The target is the PpiC domain of foldase protein PrsA 1 from Streptococcus pyogenes: TPTMAVEMITLDNDETAKSVLEELKAEGADFTAIAKEKTTTPEKKVTYKFDSGAINVPTDVVKAASSLNEGGISDVISVLDPTSYQKKFYIVKVTK

The starting design is a 63-residue helical minibinder: NNLSYKMAEEVFEELLSPTEKKEGYEFLDEKGDKLSEQQMRNILNMIKKDGFSEFMELYRKAQ

A model of the two together, with the target as the first chain:
């Protein structure tokens, strides 16, 4: 299976994640622009590739992305961060 | 794995009975090291806020 490319928004709370998802549903929404504005990742990293080295992307995000067509946007994905044991929230779009 | 799930369940039960302390609870990270005090507080806070079942589902998926 070819390597999958995504853009991913990482968020720290449920309320913000739901608001961002609603913003993304608006007609003409620019996922990349919203992702860069909203993501909490260091240096505003939003682009990821799923191959054997995709260790910084949670398994549930990979699973959600795998069920989408190119351009598809996921619902909010809740994941327990295995280092801090705090919830992190993700929204992903398949770009490849 | 089953051991990590059982230890998380014991943490929840300790929250319900704060005056009783049995053999020390240990949640181990993926390297087998004991969790920090802050990591344990985050788990307990999540259980209190979202419930044991929600925590365990997320914990199992994070394995």
């Amino acid at each position: 299976t070819p390597t999958m490319a995504v853009e991913m928004i990482t968020l720290d709370n449920d309320e913000t994640a739901k608001s961002v998802l609603e913003e993304l549903k608006a007609e003409g929404a620019d996922f990349t622009a919203i992702a860069k504005e909203k993501t909490t990742t260091p240096e505003k990293k939003v682009t990821y590739k799923f191959d054997s080295g995709a260790i910084n992307v949670p398994t549930d995000v990979v699973k959600a992305a795998s069920s989408l067509n190119e351009g598809g946007i996921s619902d909010v994905i809740s994941v327990l961060d295995p280092t801090s044991y705090q919830k992190k929230f993700y929204i992903v779009k398949v770009t490849k | 794995n089953n051991l990590s799930y059982k230890m998380a369940e014991e943490v929840f039960e300790e929250l319900l009975s704060p005056t009783e302390k049995k053999e020390g609870y240990e949640f181990l990270d993926e390297k087998g090291d004991k969790l920090s005090e802050q990591q344990m507080r985050n788990i307990l806070n999540m259980i209190k806020k979202d419930g044991f079942s929600e925590f365990m589902e997320l914990y199992r998926k994070a394995q």

The target site centres on residues 78–89, where Val79, Leu80, Tyr85 and Phe89 offer nonpolar surface, Pro82 to Ser84 lie in a loop, and Lys87 carries a positive charge. All structures and binding outcomes here are computed predictions, so experiments might show something different. Every change is made in the binder.

## Variant 1

Q: The starting design has no reliable bound position, so its contacts are unknown. Do K22E, M46Y and A62K, in helices 2, 3 and 4, make a better binder?

A: No, it is predicted to be poorer. Its placement is also uncertain, leaving no contacts to explain why.

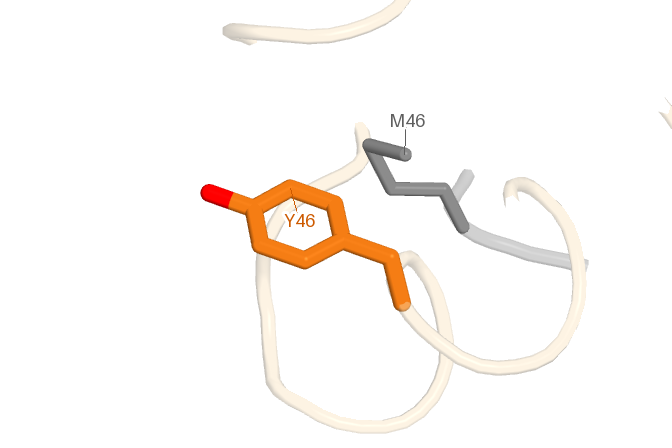
M46Y, with no target residue near enough to draw; close-ups show old side chains in gray, new ones in orange and target residues in blue. Only one of the repeated predictions is pictured each time, with dashes for its possible hydrogen bonds; the discussion ignores those that don't recur across predictions.

## Variant 2

Q: How do N42Y in helix 3 and L58M in helix 4 alter the starting design's recognition of the target?

A: Predicted recognition worsens. Neither design docks convincingly, so the cause is unclear.

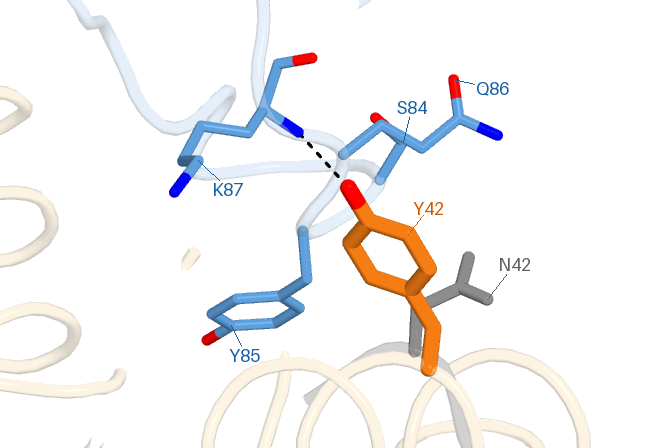
N42Y with target Ser84, Tyr85, Gln86 and Lys87.

## Variant 3

Q: Does K31M, in helix 2 of the starting design, damage binding?

A: No, predicted binding improves greatly, and this becomes the running best. The binder now takes a defined position, although Met31 only grazes target Tyr85. That hardly explains the gain; removing a charge near the ring or steadying the fold may contribute.

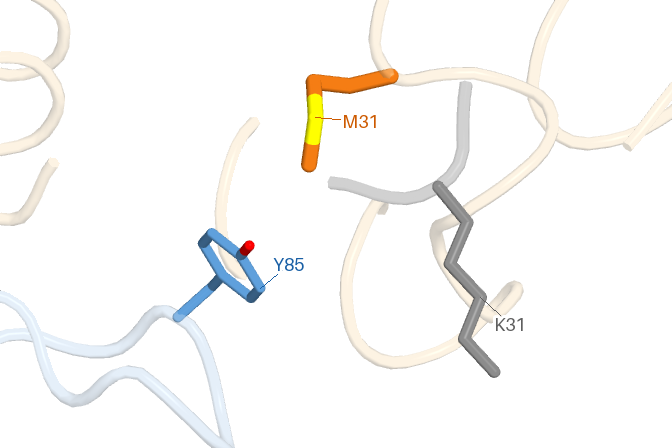
K31M with target Tyr85.

## Variant 4

Q: In helix 4, Leu58 rests against target Ser78 and Lys87, and Tyr59 against target Leu80 and Tyr85. What consequence do L58I and Y59V have?

A: Modelled binding becomes much weaker, and the defined position is lost. Both new residues branch close to the backbone, which may strain the helix, and valine has less reach than tyrosine.

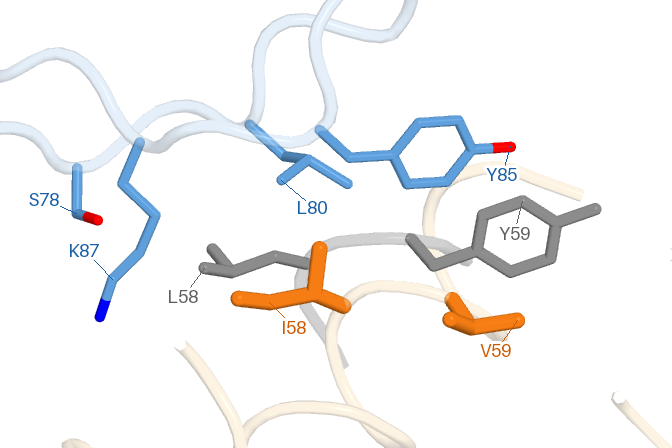
L58I and Y59V with target Ser78, Leu80, Tyr85 and Lys87.

## Variant 5

Q: Lys49 in helix 3 has no lasting target contact, while Glu54 in helix 4 forms a salt bridge with target Lys87. Would you expect K49R and E54W to destabilise the complex?

A: Yes, severe destabilisation is predicted, and docking becomes uncertain. Arginine preserves the charge at 49, so losing the acid at 54 is the likelier cause.

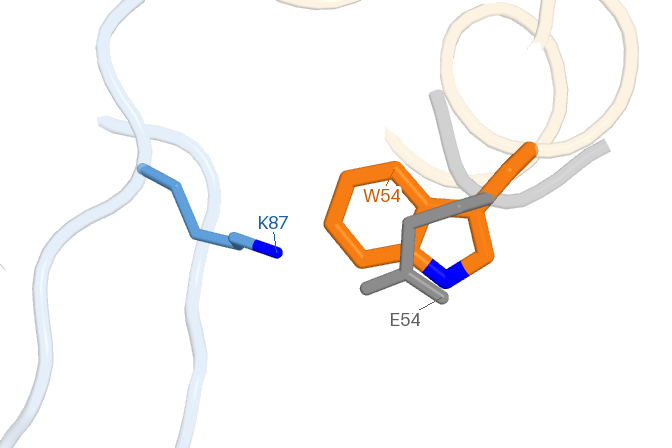
E54W with target Lys87.

## Variant 6

Q: Gln39 in helix 3 hydrogen-bonds to the target's Thr83 backbone and lies against its Tyr85. Binder Lys6, in helix 1, and Lys49 lack regular partners. Would K6E, Q39K and K49G loosen the grip?

A: Yes, the predicted grip loosens. Lys39 keeps the contact with target Tyr85 and Asn42 gains one, but the hydrogen bond disappears. Glycine may also weaken helix 3.

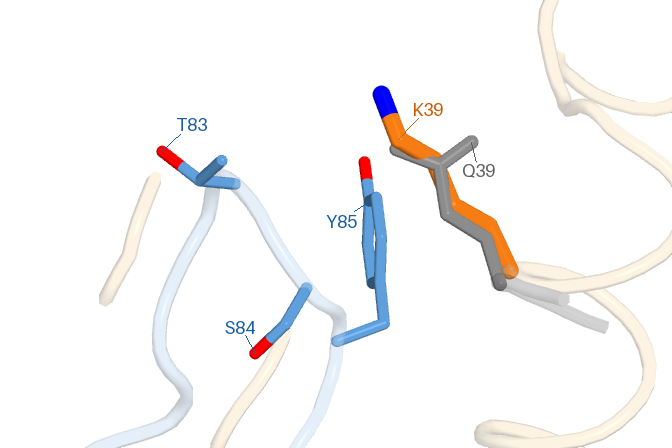
Q39K with target Thr83, Ser84 and Tyr85.

## Variant 7

Q: K49I replaces an unengaged lysine, and L58R the leucine beside target Ser78 and Lys87. Does this variant beat the running best?

A: No, it is predicted to bind far more poorly, with no dependable placement. Arginine may be repelled by target Lys87.

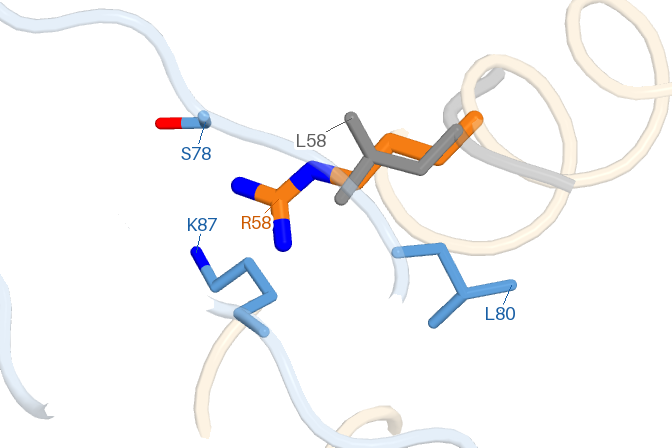
L58R with target Ser78, Leu80 and Lys87.

## Variant 8

Q: Along helix 3, Gln39 bonds to target Thr83, Gln39 and Ile43 touch target Tyr85, and Asp50 pairs with target Lys87. How do Q39A, I43V and D50S alter recognition?

A: Computed recognition worsens sharply. Ala39 and Val43 still meet the tyrosine, but the backbone bond is gone, and Ser50 offers a hydrogen bond in place of a salt bridge. These losses probably add up.

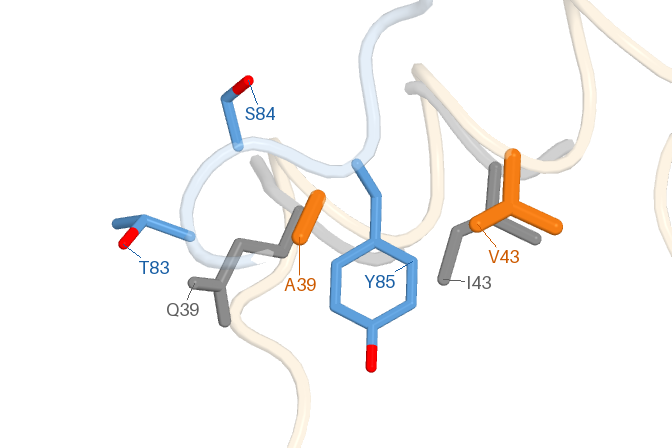
Q39A and I43V with target Thr83, Ser84 and Tyr85.

## Variant 9

Q: Asn42 hydrogen-bonds to the target's Ser84 backbone and touches its Gln86. Gln39 holds target Thr83 and Tyr85, and Leu58 meets target Ser78 and Lys87. Do Q39H, N42E and L58S damage binding?

A: They do; predicted binding suffers badly, and no clear docking remains. Replacing both amides may release the target loop, while serine gives up leucine's nonpolar surface.

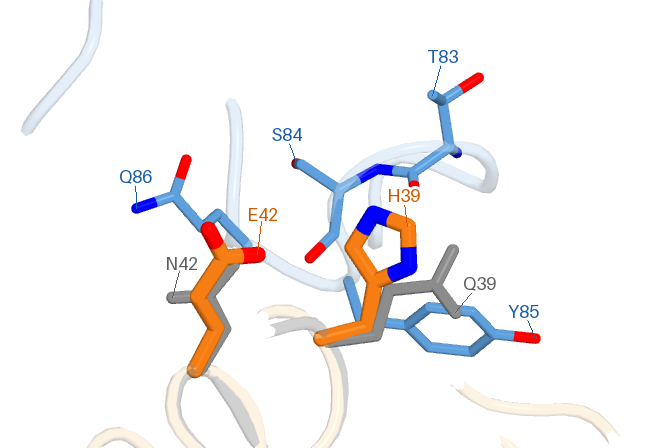
Q39H and N42E with target Thr83, Ser84, Tyr85 and Gln86.

## Variant 10

Q: Ala62, near the end of helix 4, makes no persistent target contact. What follows from A62S?

A: Predicted binding is about unchanged, and the change is not kept. Ser62 just brushes target Leu80, suggesting an edge position that accepts either small residue.

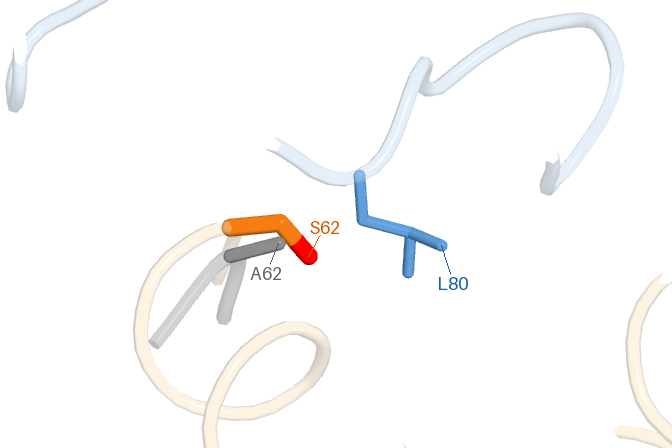
A62S with target Leu80.

## Variant 11

Q: D50H replaces an acid paired with target Lys87, and A62W enlarges the unengaged alanine. Would you expect a less stable complex?

A: Yes, it is modelled as much less stable, without a settled arrangement. The lost charge, the added bulk or both could be responsible.

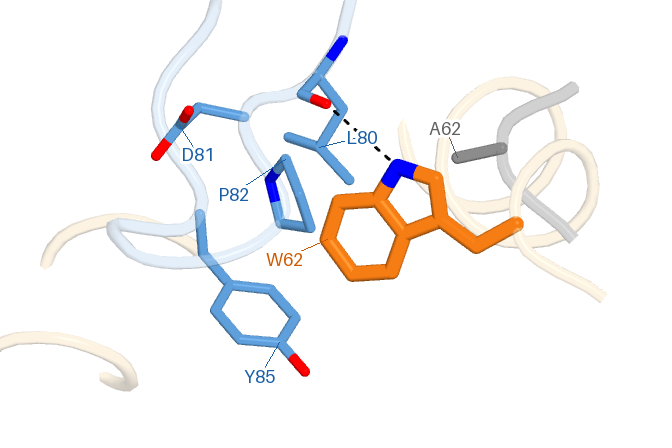
A62W with target Leu80, Asp81, Pro82 and Tyr85.

## Variant 12

Q: Tyr59 lies against target Leu80 and Tyr85. Would the binder lose grip with Y59W?

A: No, its predicted grip stays about the same, and the running best keeps tyrosine. Trp59 contacts only target Leu80, where its larger ring may make up for the missing contact.

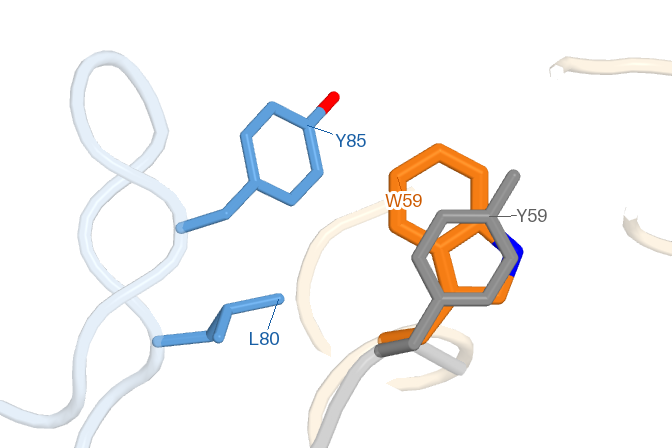
Y59W with target Leu80 and Tyr85.

## Variant 13

Q: Leu58 sits against target Ser78 and Lys87. Does L58W alone give a better binder?

A: No, a far poorer one is predicted. Trp58 meets target Leu80, Pro82 and Tyr85 instead. Binder Tyr59 loses both its contacts and Met46 loses target Gln86, though Asn42 gains target Tyr85. The large ring seems to fit leucine's place badly and displace its neighbour.

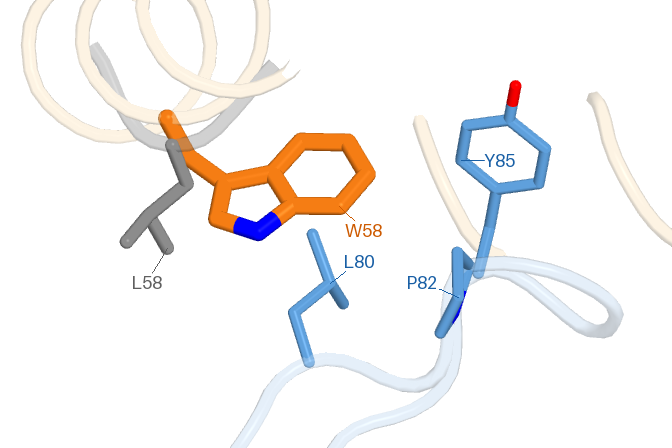
L58W with target Leu80, Pro82 and Tyr85.

## Variant 14

Q: Gln39 engages target Thr83 and Tyr85, and Tyr59 covers target Leu80 and Tyr85. How do Q39N and Y59F affect recognition?

A: Predicted recognition is essentially unchanged, and neither change is kept. Phe59 retains both contacts, so the hydroxyl looks dispensable. Asn39 touches target Tyr85 without the backbone bond, suggesting that this bond alone does not explain the earlier losses.

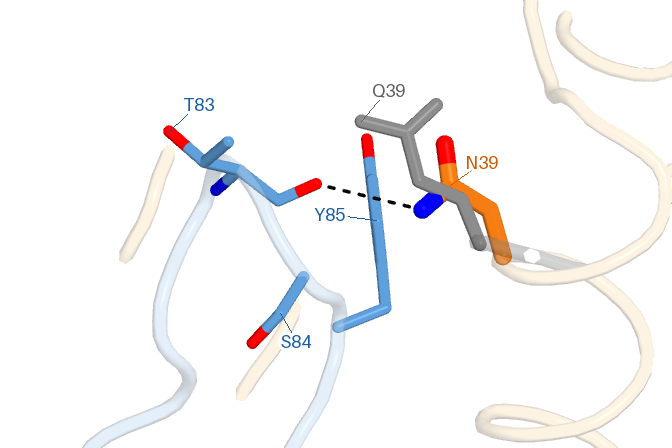
Q39N with target Thr83, Ser84 and Tyr85.

## Variant 15

Q: Phe55 in helix 4 makes only glancing contact with target Leu80. Does F55V harm binding?

A: It does; computed binding suffers greatly. Val55 has no consistent target contact, and Tyr59 loses target Leu80 and Tyr85. The phenylalanine probably supports the ring one helical turn away.

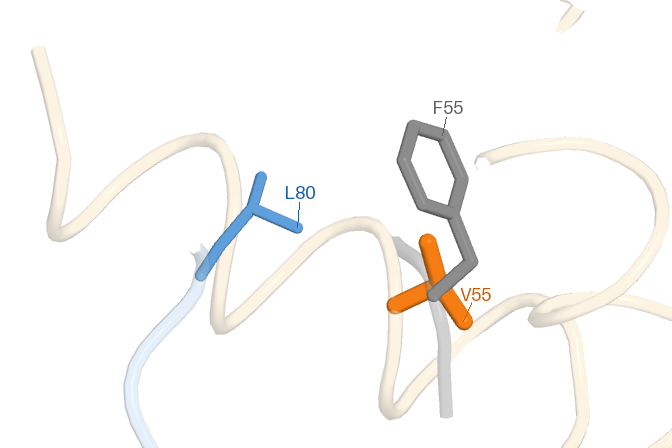
F55V with target Leu80.

## Variant 16

Q: In helix 3, Ile43 touches target Tyr85, Met46 spans target Leu80, Gln86 and Lys87, and Asp50 pairs with that lysine. What consequence do I43T, M46F and D50Y have?

A: Predicted binding becomes stronger, and all three enter the running best. Thr43 only skims target Tyr85, Phe46 meets target Leu80 and Lys87, and Tyr50 lies against the lysine. Binder Asn42 and Phe55 gain target Tyr85, and Leu58 gains target Val79. Rings along the lysine's hydrocarbon stem may outweigh the lost salt bridge, though no single change can be credited.

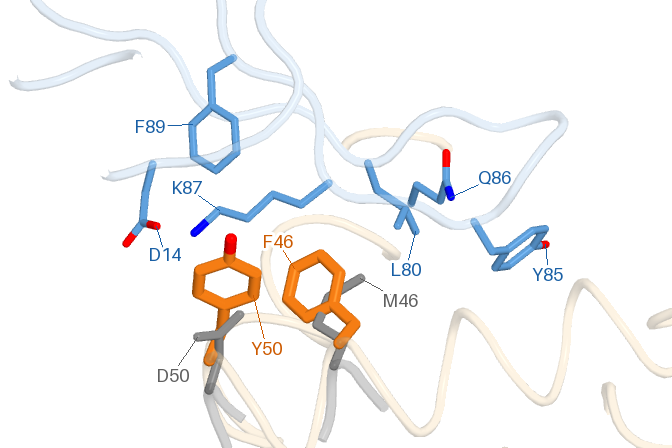
M46F and D50Y with target Asp14, Leu80, Tyr85, Gln86, Lys87 and Phe89.

## Variant 17

Q: Phe46 and Tyr50 now touch target Lys87, and Phe46 also reaches target Leu80. Would F46S and Y50K destabilise the complex?

A: Yes, a large loss of stability is expected, and the binder cannot be placed reliably. Removing both rings probably strips away packing, while Lys50 may repel the target lysine.

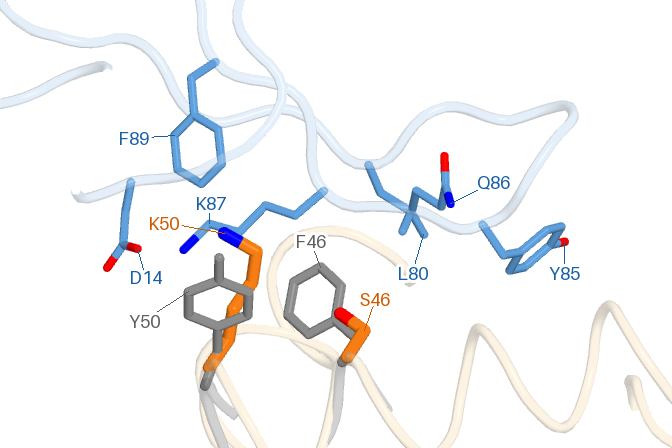
F46S and Y50K with target Asp14, Leu80, Lys87 and Phe89.

## Variant 18

Q: Asn45 in helix 3 has no regular target partner, and Glu54 forms a salt bridge with target Lys87. Would N45K and E54D loosen the grip?

A: No, the predicted grip tightens, and both join the running best. Asp54 keeps the bridge, and Lys45 remains unengaged, so the contacts do not explain the gain. The shorter acid may sacrifice less flexibility on pairing.

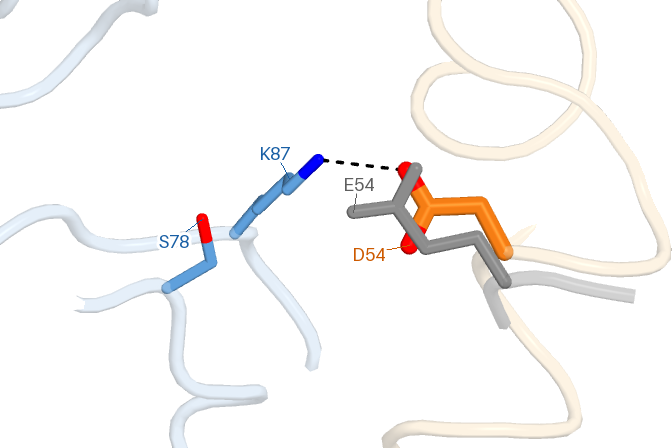
E54D with target Ser78 and Lys87.

## Variant 19

Q: Thr43 skims target Tyr85, Lys49 now forms a salt bridge with target Glu15, and Leu58 touches target Ser78, Val79 and Lys87. Do T43I, K49E and L58F improve on the running best?

A: No, predicted binding is far poorer. Ile43 sits against target Tyr85 and Phe58 adds target Leu80, but binder Asn42 and Tyr59 lose those respective contacts. Glu49 also loses the bridge. Charge repulsion and crowding are both plausible causes.

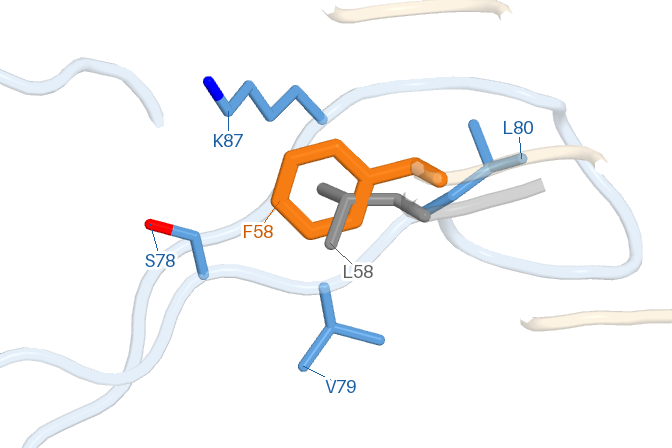
L58F with target Ser78, Val79, Leu80 and Lys87.

## What this target wants

Variant 18 is the overall best, carrying K31M, I43T, N45K, M46F, D50Y and E54D. It has a confidently modelled interface and is predicted to bind far better than the start.

Its sequence is: NNLSYKMAEEVFEELLSPTEKKEGYEFLDEMGDKLSEQQMRNTLKFIKKYGFSDFMELYRKAQ

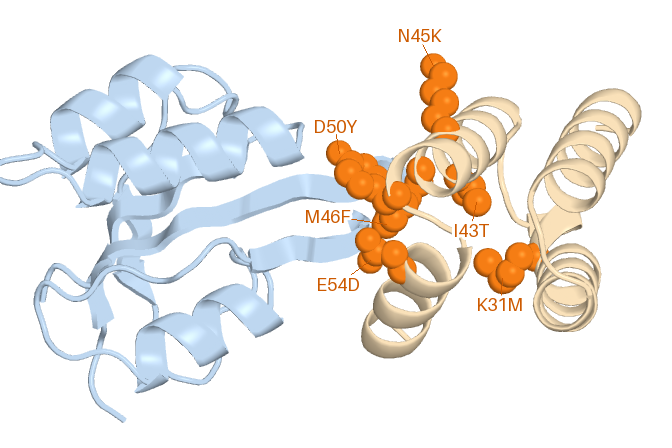
The final complex, with the target pale blue, the binder pale orange and side chains that differ from the start as orange spheres.

The predictions favor nonpolar cover for target Leu80 and Tyr85, supplied by binder Leu35, Phe46, Phe55 and an aromatic ring at 59, with methionine preferred to lysine at 31. Around target Lys87 they favor rings at binder positions 46 and 50 and an acid at 54. Tyr50 also reaches target Asp14 and Phe89, while leucine at 58 fits against target Ser78, Val79 and Lys87.

Polar contacts complete the modelled interface. Binder amides at 39 and 42 bond to the target loop's backbone, although the bond from 39 appears expendable. Binder Lys49 and Lys61 pair with target Glu15 and Asp60, respectively.

The clearest things to avoid, each tested alone, are valine at 55 and tryptophan at 58. Less directly, the predictions for combined changes argue against other replacements of Leu58, removing the acid at 54, and placing a positive charge beside target Lys87 or a negative one opposite target Glu15.